Engineer: The target is a DUF5648 domain-containing protein from Mortierellaceae, possibly a single domain of it: MMITGTDHYYSTDPKNLPASGYTFEGITGYLYPDKFANTVPLHHWFNPTLGDNFYTIDEPNLPSTNGYEYKGIVGYIYQTASRGIVPLLRFCHENGDHFYTTDPRGELMSRFRYVLERVEGYLFPEPVDGTIPLFRWVKGPLG

The starting minibinder is: QPSFEEIMRDFEEFAKYAKTDKKKAKELLERFLKKHPNLTLAQRQMAEDVANVIEENFDAEFIEEMAYYLKVILKMAAQ

Here is the predicted structure of the unmutated complex.
Amino acid sequence: MMITGTDHYYSTDPKNLPASGYTFEGITGYLYPDKFANTVPLHHWFNPTLGDNFYTIDEPNLPSTNGYEYKGIVGYIYQTASRGIVPLLRFCHENGDHFYTTDPRGELMSRFRYVLERVEGYLFPEPVDGTIPLFRWVKGPLG
Amino acid sequence: QPSFEEIMRDFEEFAKYAKTDKKKAKELLERFLKKHPNLTLAQRQMAEDVANVIEENFDAEFIEEMAYYLKVILKMAAQ
């Protein structure tokens, strides 16, 4: 795998592990498996050179021009704030890794030089009818 | 560094009204966005989201929760 970096992987399928070496970290939040109301797709991209899994609601731009291969839609999330949903924060590390969390303090990942990049969207912090969990795994050292 | 202190002072002025005077809080937050054009993308997005939550007239507890996200995110950039 990547010799130089850490990777966070997100999936709604607990059996769909990306490769050996990943450790389960928990549930990031809850989202819809299919389009619902005003939700938009959260797109999954993978860069085989960096070993980075990248997730964004933005469809076309950065990923394909930077060596990312499209992996499909992980699920559907909201673009705007509303009661019952919380920000999904996207952090980036200089090694290329992208990290997502709903913790406003970023799970203190700034200690490991993760920098807040943007609000990706909004999803549910707890189960809601019709939603499924978004699981997180990590591989490699933090730091 | 003067801009960080000024940013946090302006945020705290907004925060004083977030629970009790939504109209004033919205005015202060809109002024905040105009006064600080060098916010990071994440900081600007969060401030705009807080402004939208206030405009949509959500309850004070939700507005305060969103304001907390903004406060923490403003501190992260350190610039």
């Amino acid at each position: 795998m990547m010799i130089t970096g850490t990777d966070h992987y997100y999936s709604t399928d607990p059996k769909n592990l990306p490769a050996s070496g990943y450790t389960f970290e928990g549930i990031t939040g809850y989202l819809y498996p299919d389009k619902f109301a005003n939700t938009v797709p959260l797109h999954h991209w993978f860069n085989p050179t960096l070993g980075d899994n990248f997730y964004t609601i933005d469809e076309p731009n950065l990923p394909s021009t930077n060596g990312y291969e499209y992996k499909g839609i992980v699920g559907y999330i909201y673009q705007t704030a509303s009661r019952g949903i919380v920000p999904l924060l996207r952090f980036c590390h200089e090694n290329g890794d992208h990290f997502y969390t709903t913790d406003p303090r970023g799970e203190l990942m700034s200690r490991f030089r993760y920098v807040l990049e943007r609000v990706e969207g909004y999803l549910f912090p707890e189960p809601v009818d019709g939603t499924i969990p978004l699981f997180r795994w990590v591989k490699g050292p933090l730091g | 560094q003067p801009s960080f202190e000024e940013i946090m002072r302006d945020f705290e002025e907004f925060a004083k009204y977030a629970k009790t005077d939504k109209k004033k809080a919205k005015e202060l937050l809109e002024r905040f966005l105009k006064k600080h054009p060098n916010l990071t993308l994440a900081q600007r997005q969060m401030a705009e989201d807080v402004a939208n939550v206030i405009e949509e007239n959500f309850d004070a507890e939700f507005i305060e929760e969103m304001a907390y996200y903004l406060k923490v995110i403003l501190k992260m950039a350190a610039q």

Analyst: All structures and binding effects discussed here are predictions, and none has been measured.

Engineer: What does D49E, in the binder's third helix, do?

Analyst: It is predicted to be beneficial. The starting design has no reliable placement on the target, whereas E49 lies against target T80, A81 and Y122 and hydrogen-bonds to the A81 backbone. Glutamate keeps aspartate's charge but is one methylene longer, which plausibly brings that backbone within reach. This design becomes the running best.

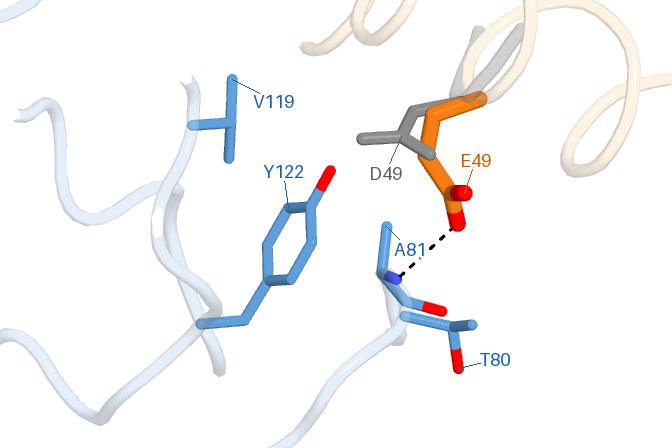
D49E beside target T80, A81 and Y122, with the old side chain gray, the new one orange and target residues blue. Dashes in these pictures mark polar contacts in a single prediction; only those that persist from model to model count as bonds in the text.

Engineer: What about A42K, earlier in that helix?

Analyst: A42K is predicted to weaken binding greatly. Binder A42 nestles against target L116 and R118, but with lysine the complex has no dependable arrangement. The spot may be too tight for a long side chain, and a positive charge beside R118 could add repulsion. We keep alanine.

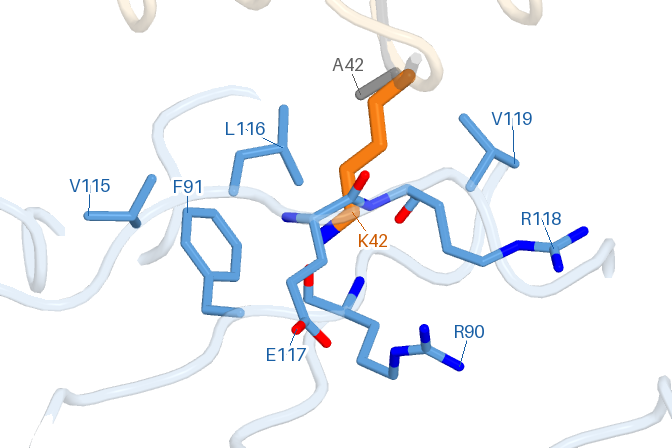
A42K laid onto the earlier design's pose, near target L116, E117 and R118.

Engineer: How does E49Y compare with the running best?

Analyst: It is far inferior by the score. Glutamate's fit against target T80, A81 and Y122 gives way to an uncertain binding mode. A bulky, rigid ring probably cannot reproduce its hydrogen bond to the A81 backbone.

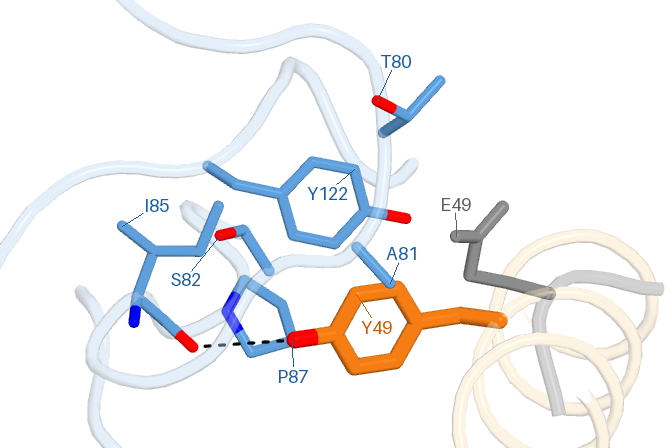
E49Y with target T80, A81, P87 and Y122 nearby.

Engineer: And E49P together with E61G, in the fourth helix?

Analyst: The pair is predicted to be strongly deleterious. Binder E49 had its hydrogen bond and E61 just grazed target R83; now the binder cannot be placed with confidence. Proline tends to break helices and glycine to loosen them, so either could contribute. Neither is kept.

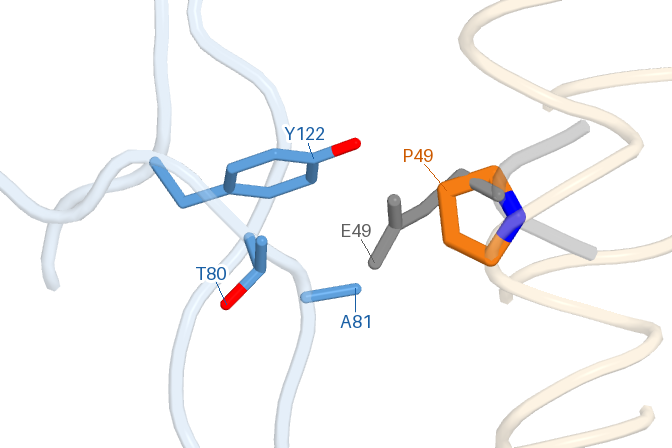
E49P shown with target T80, A81 and Y122.

Engineer: What happens with Q45I, in the third helix?

Analyst: Predicted binding weakens sharply. Binder Q45 hydrogen-bonds to the backbone of target V119, a strand residue, and with isoleucine no clear binding mode emerges. A hydrocarbon side chain cannot make that bond, so it may leave a polar backbone group covered but unpartnered.

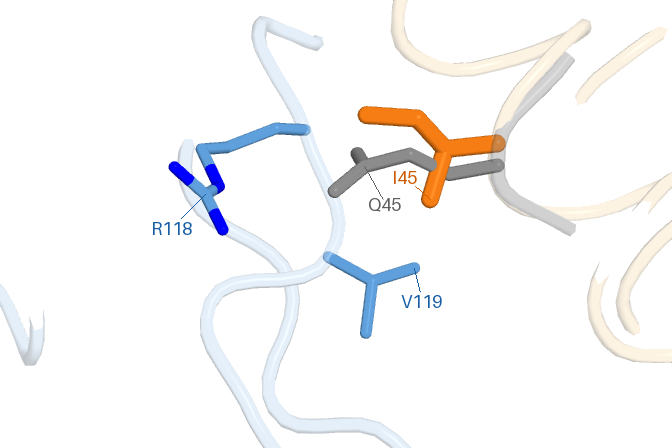
Q45I next to target R118 and V119.

Engineer: Take I73L, in the fourth helix, with M76R, in the loop after it.

Analyst: Together they are predicted to be highly deleterious. Binder I73 rests on target L116, and M76 on F91, R105 and L116; after the mutations, the docking is unreliable. Arginine would bring a positive charge to a largely hydrophobic patch beside R105, a plausible cause, though leucine's different branching may matter too. The running best stands.

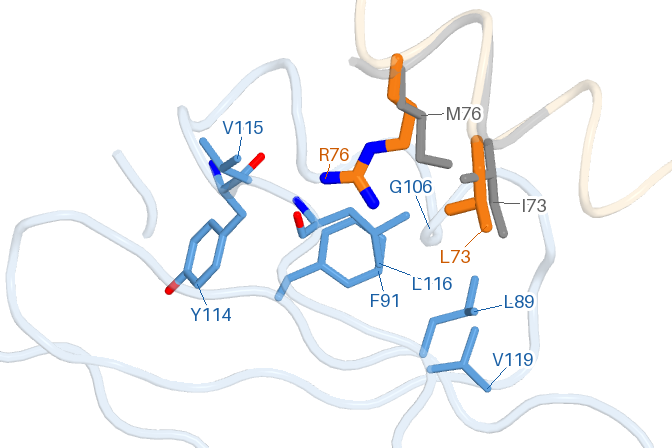
I73L and M76R laid onto the earlier design's pose, near target L89, F91 and L116.

Engineer: How does histidine fare at position 49, as E49H?

Analyst: By the score it is far inferior. The arrangement with E49 against target T80, A81 and Y122 again gives way to an uncertain one. Histidine can form hydrogen bonds, so polarity alone seems insufficient. With aspartate, tyrosine and histidine all faring worse, glutamate's combination of reach, flexibility and charge is the likely advantage.

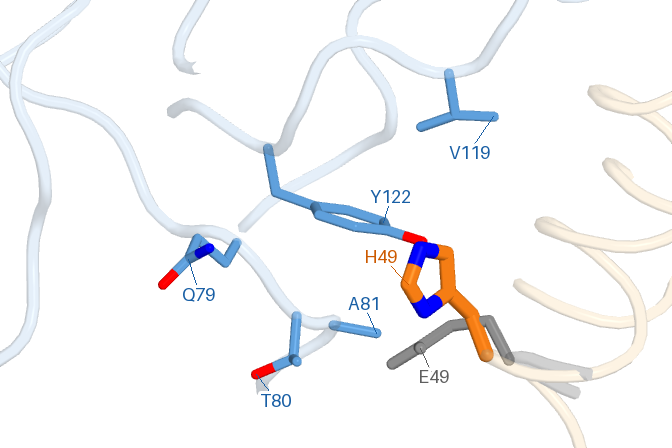
E49H among target Q79, T80, A81 and Y122.

Engineer: What does E65D do in the fourth helix?

Analyst: It is predicted to be neutral. Neither residue touches the target consistently, so shortening this acidic side chain appears to cost little, unlike the same difference at position 49. E65 stays.

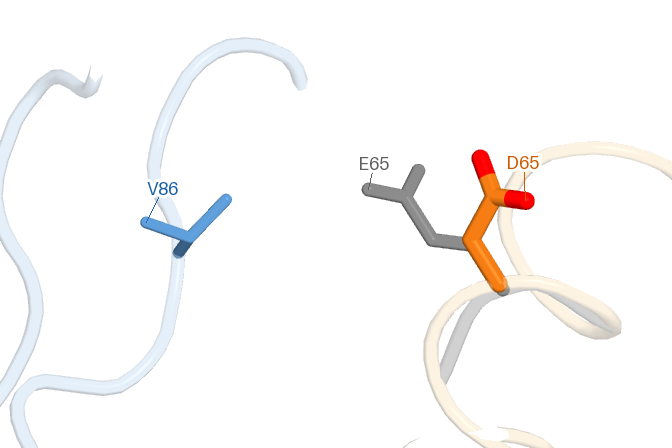
E65D with target V86.

Engineer: And Y69E, a turn further along?

Analyst: That mutation is predicted to weaken binding. Binder Y69 lies against target P87 and P104 and hydrogen-bonds to the T102 backbone, while the glutamate design has no convincing placement. Aromatic rings pair well with prolines, and glutamate offers neither that flat face nor a hydrogen-bond donor, which may explain the drop.

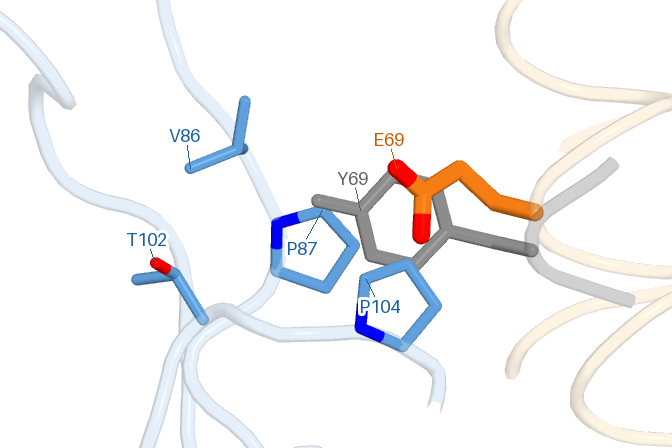
Y69E near target V86, P87, T102 and P104.

Engineer: What about K71F, in the same helix?

Analyst: The score is essentially unchanged. Neither lysine nor phenylalanine makes lasting contact with the target, so the ring seems to have nothing there to cover. Elsewhere, binder M66 loses contact with target A81, at no evident cost. We keep K71.

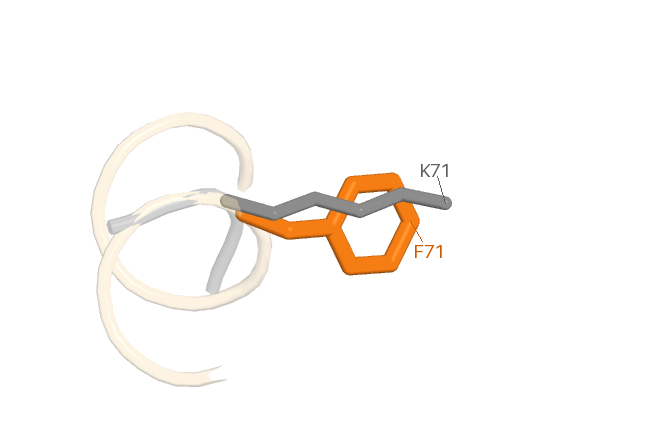
K71F, with no target residue close enough to be drawn.

Engineer: How does the neighboring mutation V72N do?

Analyst: It is predicted to strengthen binding greatly, and becomes the running best. Binder V72 touches target P104 and R105, whereas N72 touches only P104, and binder M66 loses its contact with A81. These losses do not explain the gain. A small polar residue may suit the edge of this target loop better than a branched hydrophobic one, but that is conjecture.

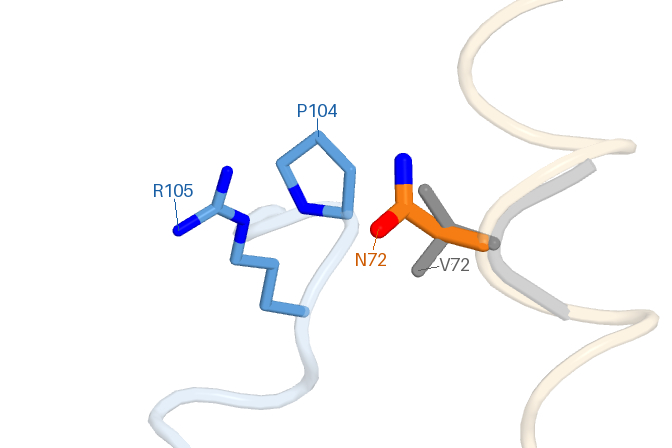
V72N beside target P104 and R105.

Engineer: With N72 in place, what does L41M do in the third helix?

Analyst: Its predicted effect is neutral. Binder L41 leans against target R118, while methionine only brushes E117. That exchange makes little difference, suggesting some tolerance at this position. Leucine stays.

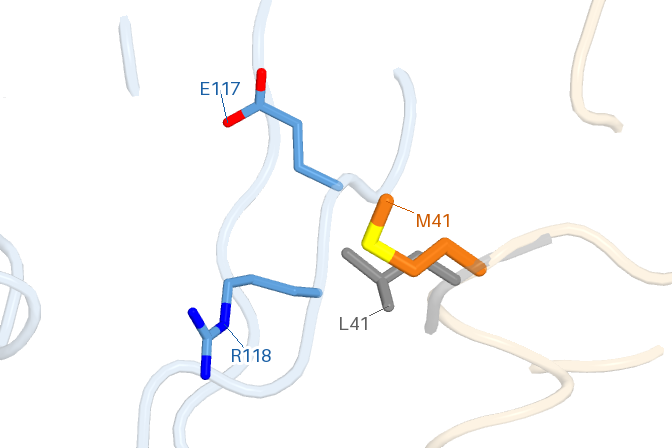
L41M alongside target E117 and R118.

Engineer: And N72P?

Analyst: It is inferior by the score. Like asparagine, proline touches target P104. Elsewhere, binder M66 regains A81 while E49 loses target Y122. Proline lacks the backbone NH a helix needs, so it may distort the fourth helix and shift the wider interface. We keep N72.

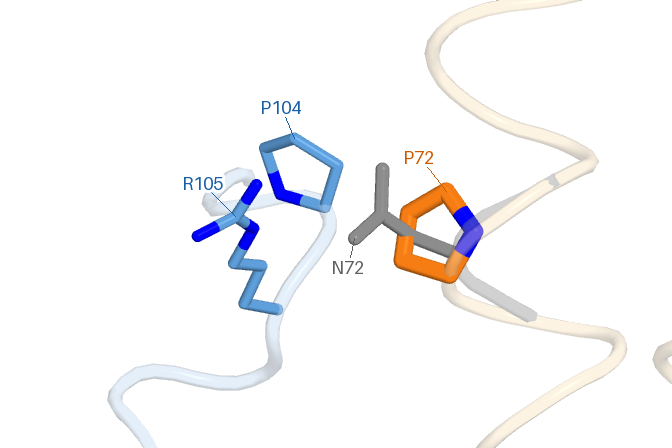
N72P next to target P104 and R105.

Engineer: What comes of F62Q, near the start of that helix?

Analyst: F62Q is predicted to be deleterious. Binder F62 spreads across target A81, S82 and R83, but glutamine retains only R83, and the salt bridge from binder D59 to R83 disappears. The broad ring probably both covers this loop and holds the arginine where D59 can reach it.

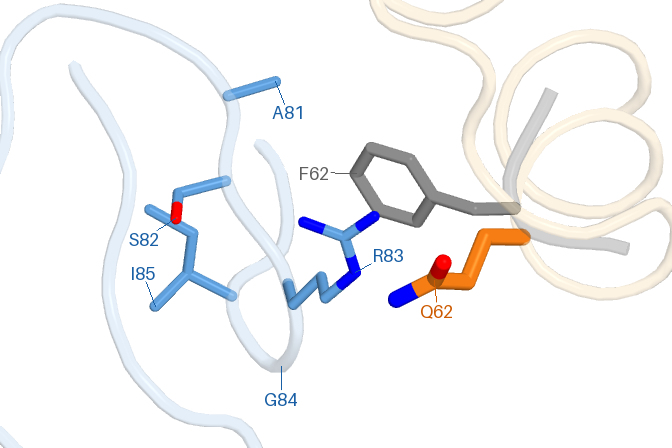
F62Q by target A81, S82 and R83.

Engineer: How about N52R, in the third helix, together with M76I?

Analyst: The combination is predicted to be beneficial, and both mutations enter the running best. Binder N52 has no persistent target contact, while the longer R52 just reaches target T80. I76 keeps methionine's contacts with target F91, R105 and L116, and binder I73 gains target L89. Extra reach or a snugger hydrophobic fit could be responsible; this design alone cannot separate them.

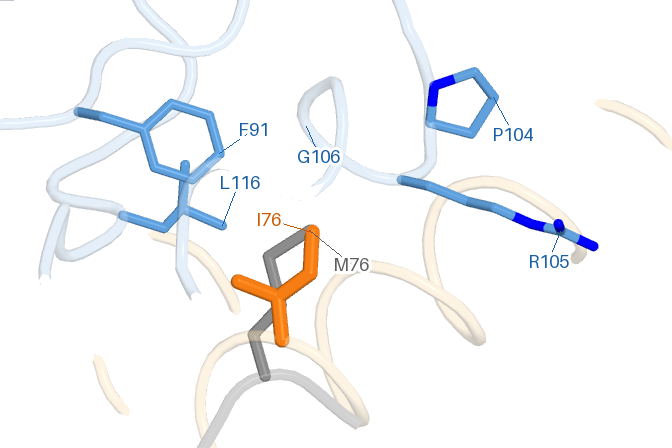
M76I among target F91, R105 and L116.

Engineer: What if we keep I76 and make R52T?

Analyst: Predicted binding weakens. Arginine's light contact with target T80 goes, threonine makes no regular contact in its place, and binder I73 loses target L89. Since I76 is still present, this suggests that R52 contributes, perhaps through its length or its better helix-forming tendency. It does not tell us what M76I does alone. R52 stays.

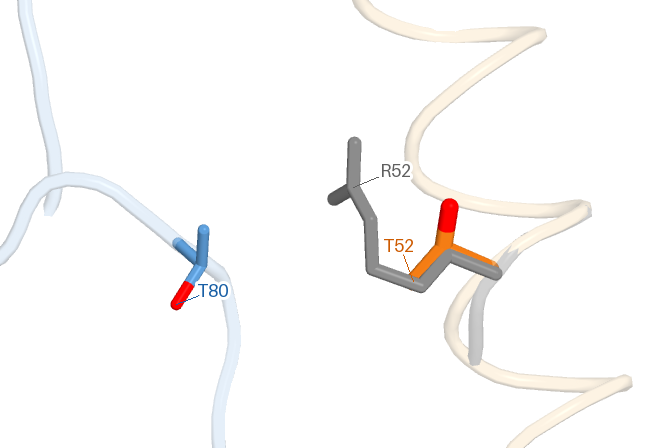
R52T with target T80.

Engineer: What does T40A do, in the loop before the third helix?

Analyst: It is superior by the score and becomes the running best. Neither threonine nor alanine stays in contact with the target, so the contacts leave this gain unexplained. An indirect effect on how the helix begins is possible.

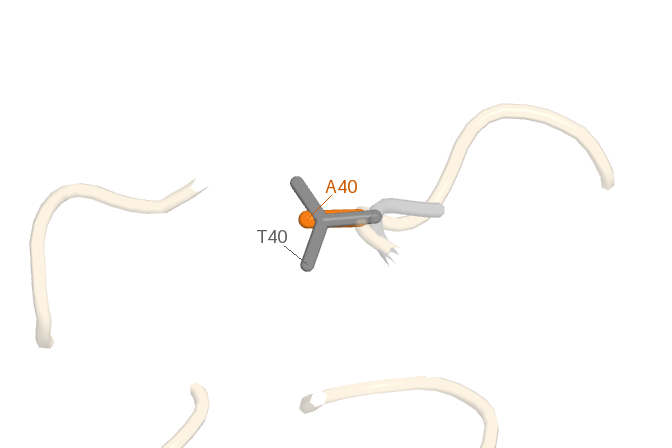
T40A, with no target residue near enough to be shown.

Engineer: Which design is best overall?

Analyst: The one carrying T40A, D49E, N52R, V72N and M76I. It is far superior to the starting design by the score, and its interface is predicted with confidence. Its sequence is: QPSFEEIMRDFEEFAKYAKTDKKKAKELLERFLKKHPNLALAQRQMAEEVARVIEENFDAEFIEEMAYYLKNILKIAAQ

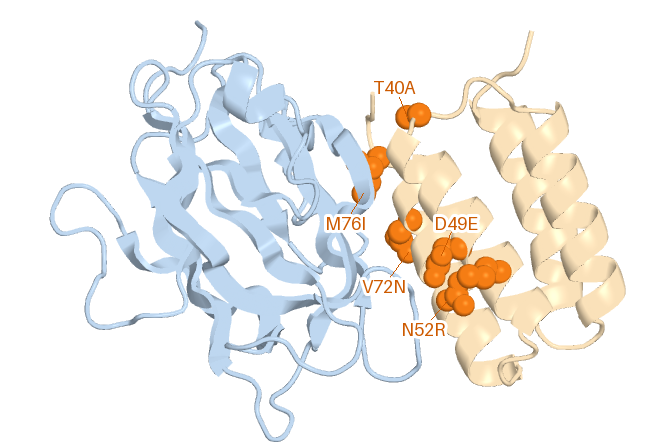
The whole final complex, with the target pale blue, the binder pale orange and side chains that differ from the start as orange spheres.

Engineer: So what does this target want from a binder?

Analyst: The predictions favor polar side chains that reach the target's backbone, set among close hydrophobic contacts. On the binder's third helix, that means a small residue at 42 against target L116 and R118, glutamine at 45 bonding to the V119 backbone, and glutamate at 49 bonding to the A81 backbone. A long arginine at 52 also bonds to that A81 backbone in the final model.

On the fourth helix, they favor aromatic rings at 62 and 69. Binder F62 covers the target's A81 to R83 loop, beside the salt bridge from binder D59 to R83, and Y69 lies against target V86, P87 and P104. Asparagine is preferred to valine or proline at 72, next to target P104. Hydrophobic I73 and I76 together cover target L89, F91 and L116, and the backbones of binder A77 and Q79 hydrogen-bond to that of L116, though no mutation tests those bonds. Positions 41, 65 and 71 tolerate the substitutions tried, and alanine is favored at 40 for unclear reasons.

The predictions argue against lysine at 42, isoleucine at 45, a shorter acid or a ring at 49, threonine at 52, glutamine at 62, glutamate at 69 and proline within these helices. Arginine at 76 also looks risky, although it appears only alongside another mutation.